Q: The target is a ParB/Sulfiredoxin domain-containing protein from Thermoprotei, possibly just one domain of it: MESHLYNTNLLPLLIHIFGRDSVYRDLDPKKLQLRTCIVDSSLLLPHEGVEKSRLELLIKVIERSGYVKHPITVDARTFIILDGHHRFKALEELGIKYVPVFFVDYVEEYVDVKPFRKDIHVSKYSVISKVYIEKGVYPPRTTRHIFSGILLPTSYIQLETLRELNGKSSPLLKIPSIICPTENSTSRRTS

The starting design is a 64-residue minibinder: MTKEEKKEAAGEAFRKGLKPLFKQANDLSFRPGTKEDKKEWNETFQKMIAVKQKFDRAMRRIEA

Folding the sequences together gives this model.
């Protein structure tokens, strides 16, 4: 893996420009990375739009199967969705408030972003700028995130389980915004 | 303006100042990382810090 200009400089940029190394001070990105958690979807920030036809098909697939096969991949520092925009939007359309998330640490060398087409220049800087500076999203199929040496998990979480969490989110029954298992995950593999 | 409206305006000015600098950082990330490239990165970063310091002063004034 290339020890690159942008990978080595991202953490100082977050600290000095945004005032902290992560958006949520109570969360430790080093402890969150490579864990699958259930997360309040309102905390997540997309960086790409979705294709309507793929979205409509995915909604039908999730409803008919009754489960969510893959968690949404999210950066633990910025809460930007790195992969799974269609799953995020599909769950939103289905009224699901708490979604399965696989956390990674965007400052680490095991996360890369490449342009979907070679005539587009994207980097971790441009993704952060699009979301936090421009307050927008790219068109679909603009970026491709790569996770080197990481076995991306499957969750197979039941849609009904997620719907039950909606009911517990009332003002009278407060639940945490992020629910993570206390045990080590099998998603972390030696690379 | 309300305190919240002043904060929103300060945030918008902050983002406006940072936008070209993030574009420059993005462009630099595609370079080979020579001594000159690292120097340009550091200069871009120092400009970002200056924009942040301006924002921090504005926020302190609003909170006062």
């Amino acid at each position: 893996m290339e020890s690159h200009l942008y990978n080595t400089n991202l953490l100082p940029l977050l600290i000095h420009i945004f005032g902290r190394d992560s958006v949520y001070r109570d969360l430790d990105p080093k402890k969150l990375q490579l864990r699958t958690c259930i997360v309040d979807s309102s905390l997540l920030l997309p960086h790409e739009g979705v294709e309507k036809s793929r979205l409509e098909l995915l909604i039908k697939v999730i409803e008919r199967s009754g489960y969510v096969k893959h968690p949404i991949t999210v950066d633990a520092r910025t809460f930007i969705i790195l992969d799974g925009h269609h799953r995020f939007k599909a769950l939103e359309e289905l009224g699901i408030k708490y979604v399965p998330v696989f956390f990674v640490d965007y400052v680490e060398e095991y996360v890369d972003v490449k342009p979907f087409r070679k005539d587009i220049h994207v980097s971790k800087y441009s993704v952060i700028s699009k979301v936090y500076i421009e307050k927008g999203v790219y068109p679909p199929r603009t970026t491709r995130h790569i996770f080197s040496g990481i076995l991306l998990p499957t969750s197979y979480i039941q849609l009904e389980t997620l719907r039950e969490l909606n009911g517990k989110s009332s003002p009278l029954l407060k639940i945490p915004s992020i629910i993570c298992p206390t045990e080590n995950s099998t998603s972390r593999r030696t690379s | 303006m309300t305190k919240e409206e002043k904060k929103e305006a300060a945030g918008e000015a902050f983002r406006k100042g940072l936008k070209p600098l993030f574009k420059q950082a993005n462009d630099l990330s595609f370079r080979p990382g020579t001594k000159e490239d690292k120097k340009e990165w550091n200069e871009t970063f120092q400009k970002m810090i200056a924009v942040k310091q301006k924002f921090d002063r504005a926020m302190r004034r609003i909170e006062a």

How does it sit?

A: Structures here are computed rather than measured, as is every verdict on whether a change helps, harms or preserves binding. Two binder helices lie against a largely helical face of the target. On the first, binder F22 nestles among target L13, F18, Y125, S129 and I133, while binder N26 and F30 meet the target loop from H121 to S123. On the second, binder W41, F45, M48 and K52 follow the target helix that runs through N9, L13 and I17.

Q: Binder F45 rests on target P12, L13 and H16. What's the predicted effect of F45A on binding?

A: Negative. Alanine only grazes target L10 and L13, and a few first-helix contacts go too. Removing the ring probably leaves a hydrophobic patch uncovered. The starting design remains the best so far.

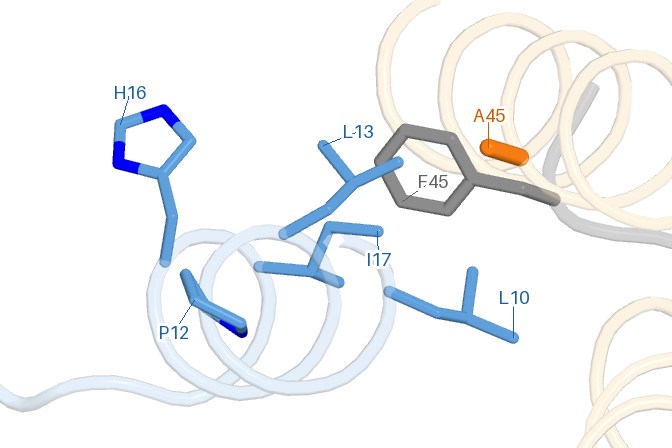
F45A near target P12, L13 and H16, with the old side chain gray, the new one orange and target residues blue. Here and below, any dashes link polar atoms that lie close in one sampled model; the description keeps to bonds found in a majority of the models.

Q: Binder F30 touches target H121 and V122, and binder W41 touches target N9, L13 and Y125. Is the F30Y+W41F variant an upgrade or a downgrade?

A: A predicted upgrade, and both substitutions are carried forward. Y30 keeps the loop contacts and adds a hydrogen bond to the backbone of target V122, which its new hydroxyl makes possible. The smaller F41 meets target Y6, N9 and Y125. Either change, or both, could account for the gain.

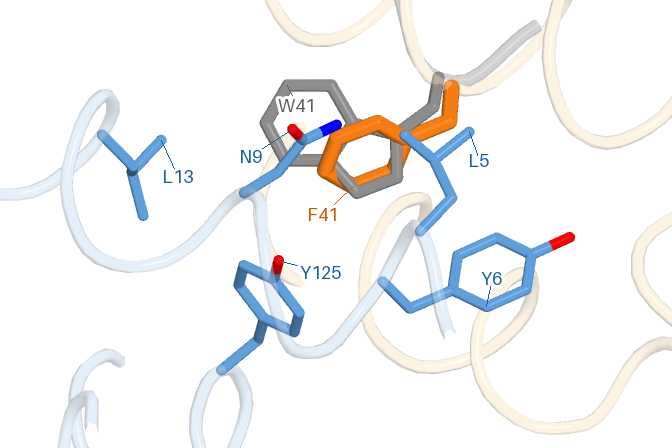
W41F beside target Y6, N9, L13 and Y125.

Q: Y30F+F45K alters the binder tyrosine bonded to target V122 and the ring over target P12, L13 and H16. If built, would it beat the best design so far?

A: Probably not; it is predicted to fall far short, with no reliable bound arrangement. Y30F removes the hydroxyl, and F45K brings a charge to a mostly nonpolar patch. Since the starting design docks with F30, lysine is the likelier culprit, though this variant doesn't separate them.

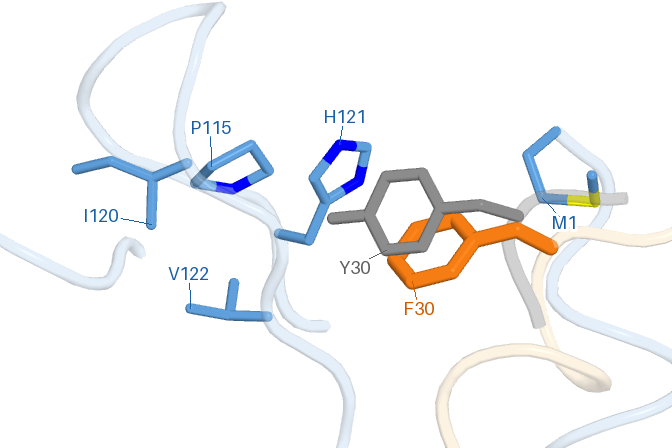
Y30F beside target P115, H121 and V122.

Q: Binder K52, on the second helix, leans on target I17. Is K52R expected to keep, gain or lose binding?

A: Likely to gain, so R52 joins the best design so far. Arginine still leans on target I17 and now also hydrogen-bonds to its backbone. Its longer reach and broad guanidinium group plausibly suit a carbonyl exposed near the end of a helix.

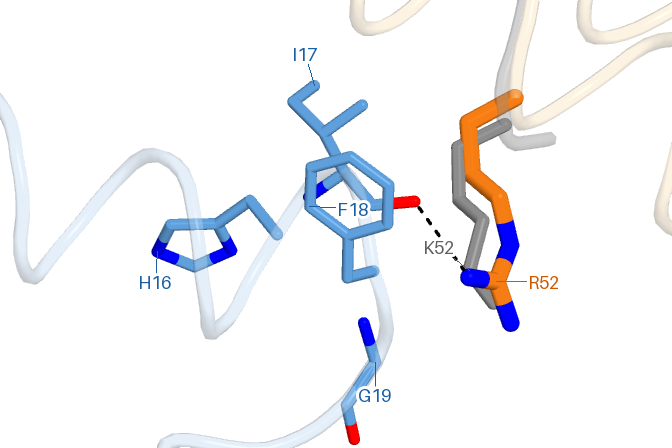
K52R near target H16, I17, F18 and G19.

Q: Binder M48 lies against target L13 and I17. Does M48F reduce the predicted affinity?

A: Yes, sharply. The ring touches the same two residues, but contacts elsewhere rearrange: binder F22 trades target F18 for I17 and I128, and binder D27 loses a hydrogen bond to target H121. A rigid ring may crowd a space that flexible methionine fits.

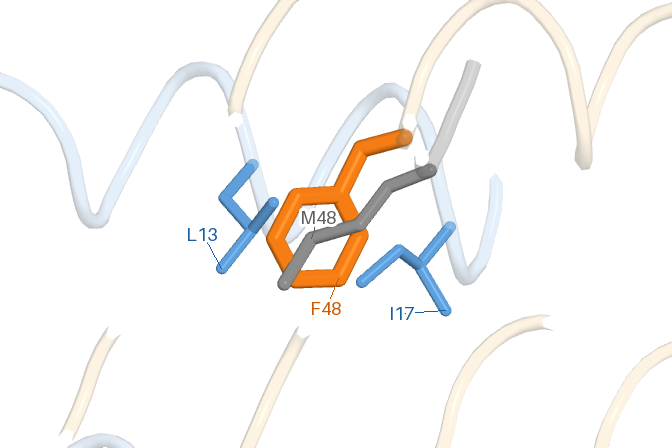
M48F against target L13 and I17.

Q: In the best design so far, binder F41 contacts target N9 and Y125, and binder I49 contacts target I17. How does F41L+I49A look for binding?

A: Poor; predicted binding deteriorates greatly. L41 reaches only target Y6, and A49 touches target H16 instead of I17. Both side chains shrink, probably loosening the second helix's fit, but their shares of the loss can't be told apart.

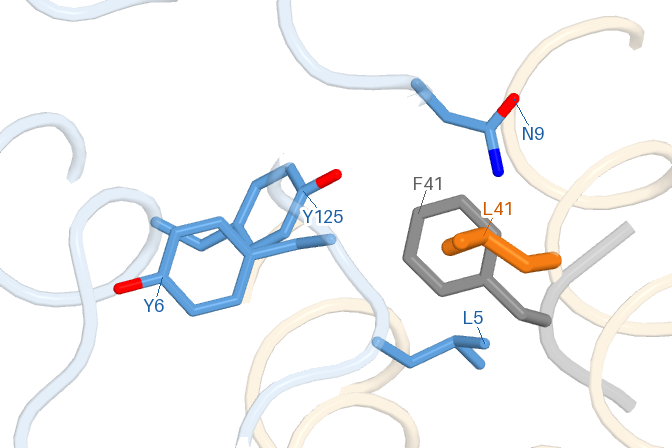
F41L near target Y6, N9 and Y125.

Q: Binder F45 now spans target P12, L13, H16 and I17. What's the effect of F45L?

A: Strongly negative, by prediction. Of those four, leucine retains only target L13. Being hydrophobic is apparently not enough here, as leucine lacks the breadth of a flat ring.

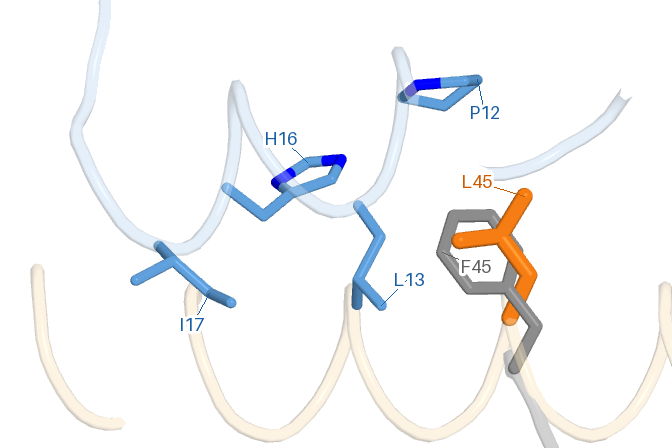
F45L facing target P12, L13, H16 and I17.

Q: Binder F14, on the first helix, also touches target I17. Is F14D an upgrade or a downgrade?

A: A large predicted downgrade, and the binder cannot be placed with confidence. Aspartate puts a charge where a ring met a nonpolar side chain. That is probably costly, and it may disturb the binder's own packing as well.

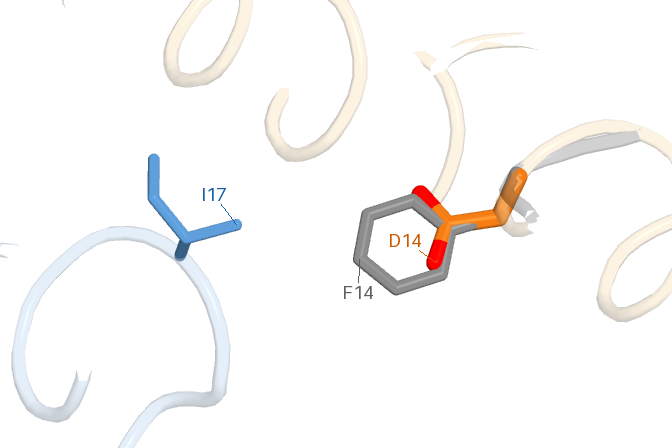
F14D near target I17, with the variant laid onto the earlier design's pose.

Q: Binder S29 just brushes target E2, Y6 and S123. Would an S29R variant outdo the best design so far?

A: Probably not; it is expected to do much worse, and no convincing complex emerges. Serine's faint contacts don't explain so large a loss. One possibility is that there is room for a small residue but not for arginine.

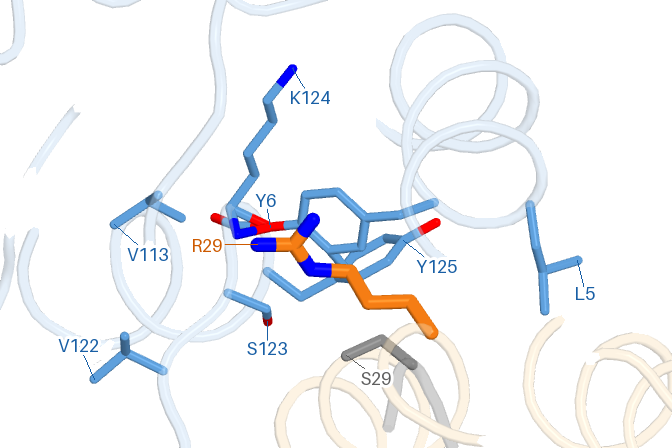
S29R near target Y6, S123 and Y125, with the variant laid onto the earlier design's pose.

Q: F14P+Y30S replaces the binder ring on target I17 and the one on target H121 and V122. Should it keep, gain or lose binding?

A: It is likely to lose a great deal, and its position on the target is uncertain. Proline tends to break helices, while serine is probably too short to reproduce tyrosine's packing and hydrogen bond. Either could be responsible.

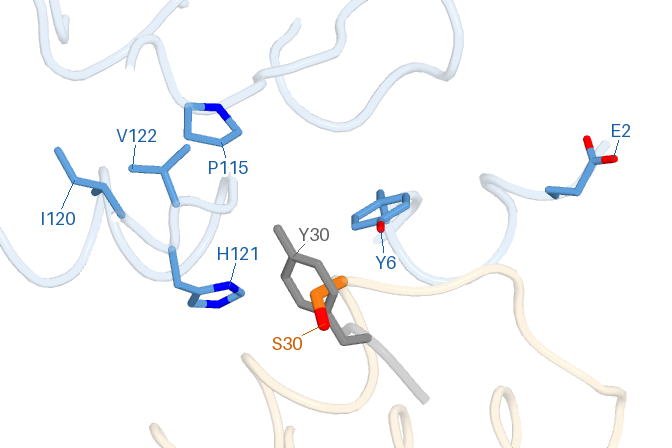
Y30S near target P115, H121 and V122.

Q: Binder N26 hydrogen-bonds to the backbone of target H121 and S123 and to the S123 side chain, and it touches target S126. Does N26I weaken binding?

A: Yes, greatly, in the prediction. Isoleucine touches only target Y125 and the binder shifts, losing contacts along its first helix. A hydrocarbon side chain cannot make those hydrogen bonds, which seem to hold the helix in register.

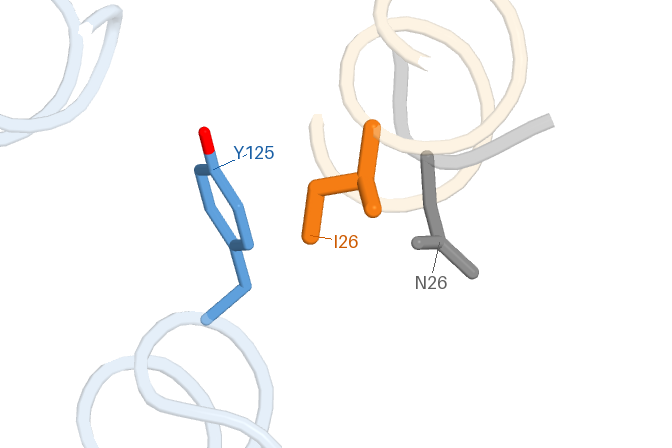
N26I beside target Y125, with the old binder laid onto the new pose.

Q: How does N26D look, at that same binder position bonded to target H121 and S123?

A: Unremarkable, with predicted binding about unchanged, so N26 stays. Aspartate hydrogen-bonds to target H121 and S123, although the backbone bonds go and several other contacts shuffle. Set beside isoleucine, this suggests the site needs a compact polar group that accepts hydrogen bonds.

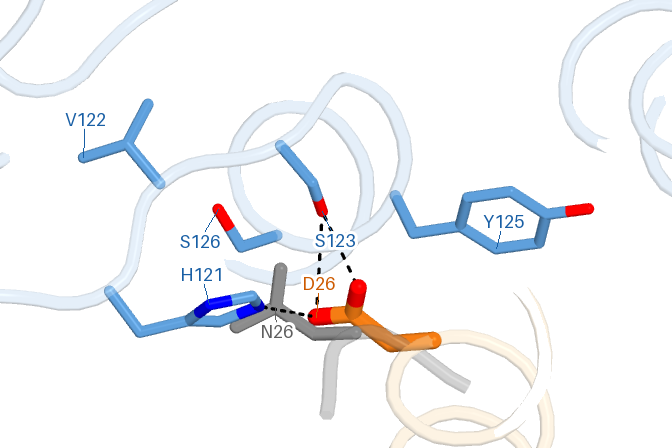
N26D among target H121, S123, Y125 and S126.

Q: Back at binder F45, over target P12, L13, H16 and I17, what's the effect of F45M?

A: Very negative, as modelled. Like leucine, methionine keeps only target L13. Its length and flexibility apparently cannot stand in for an aromatic face.

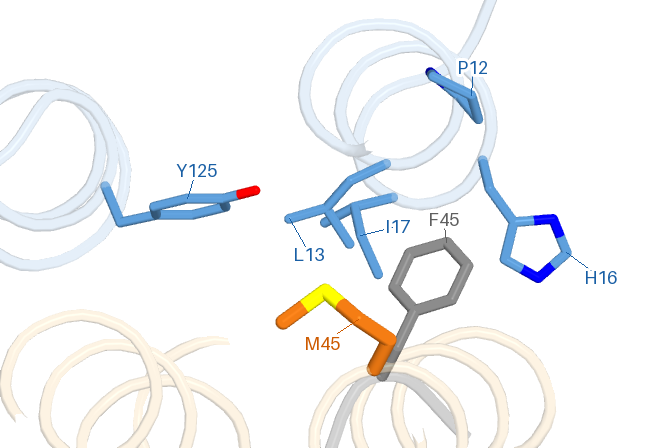
F45M near target P12, L13, H16 and I17.

Q: And is F45V, on the same four target residues, an upgrade or a downgrade?

A: A steep predicted downgrade. Valine hardly reaches even target L13, and it is also less suited to helices. Alanine, leucine, methionine and valine all give up most of the ring's contacts, which suggests that coverage is what counts.

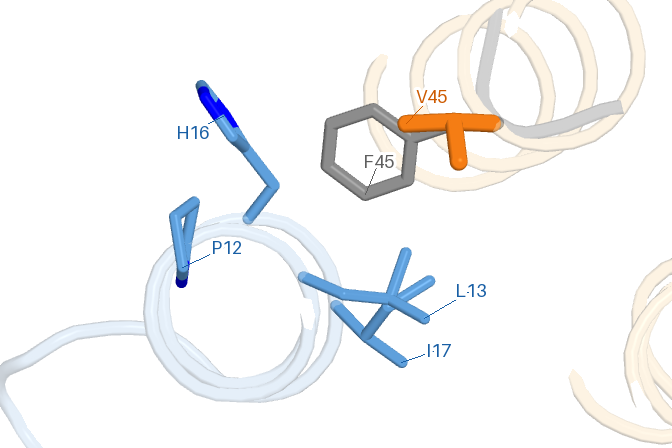
F45V opposite target P12, L13, H16 and I17.

Q: Binder R15 lies against target I133 and K135, close to the latter's positive charge. Would R15K bind better than the best design so far?

A: Probably not; it is predicted to be far weaker, with no dependable docking position. The charge is unchanged, and the contacts offer little explanation. Perhaps arginine's flat tip packs here in a way lysine cannot.

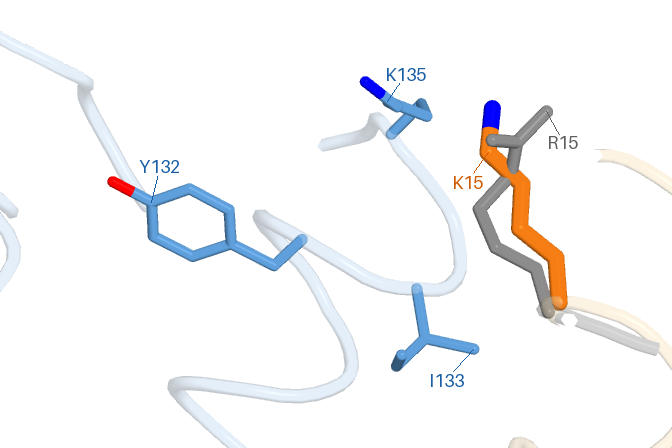
R15K near target Y132, I133 and K135, with the variant laid onto the earlier design's pose.

Q: Binder A25 sits against target Y125. Is A25L expected to keep, gain or lose binding?

A: Likely to gain, and the variant becomes the best design so far. Leucine has the same partner, target Y125, but probably covers more of its ring than alanine's single methyl group can, while still favoring a helix.

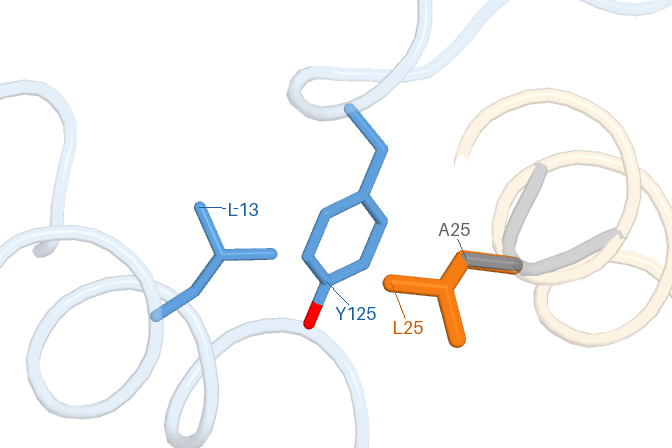
A25L beside target L13 and Y125.

Q: Binder P32, in the loop between the helices, only skims target E2. Does P32S lower the predicted affinity?

A: No, it leaves it about as is, and the substitution is not adopted. Serine makes no consistent contact with the target, though binder S29 picks up target Y6. The position seems too peripheral to matter much.

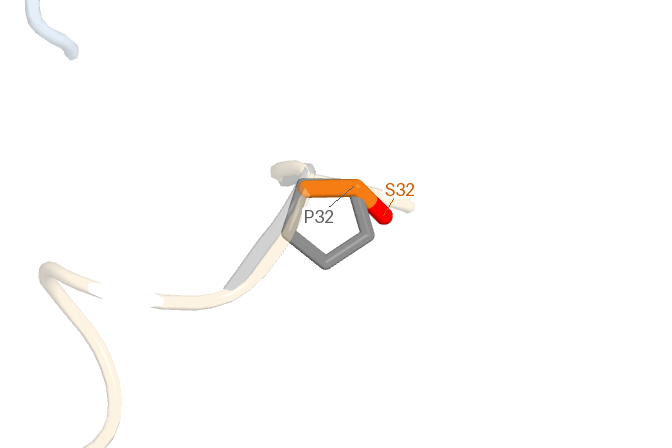
P32S, with no target residue close enough to be drawn.

Q: Which design comes out best overall?

A: The one carrying A25L+F30Y+W41F+K52R, predicted to bind far better than the start, with a confidently modelled interface: MTKEEKKEAAGEAFRKGLKPLFKQLNDLSYRPGTKEDKKEFNETFQKMIAVRQKFDRAMRRIEA

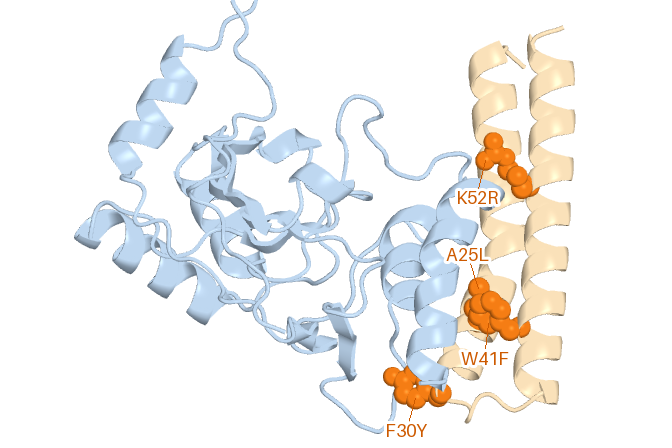
The whole final complex, with the target pale blue, the binder pale orange and side chains that differ from the start shown as orange spheres.

Q: What does this target want from a binder?

A: The predictions favor a well-fitted hydrophobic center with hydrogen bonds at its edges. In the center, they favor binder F45 spread across target P12, L13, H16 and I17, flexible M48 on target L13 and I17, and L25 on target Y125. Binder F22 is also deeply engaged, though it was never varied. Binder Y30 on the target loop and F41 by target Y6, N9 and Y125 are favored as a pair.

At the edges, they favor asparagine or aspartate at binder position 26, facing target H121 and S123, and arginine at 52, which in the final model bonds to the backbone of target I17 and F18. Binder R15 and F14 are best retained.

They disfavor smaller or nonaromatic side chains at binder position 45, a rigid ring at 48, isoleucine at 26, aspartate at 14, arginine at 29 and even lysine at 15. Added bulk is predicted to help at 25 but hurt at 48, so size has to match the space at each position.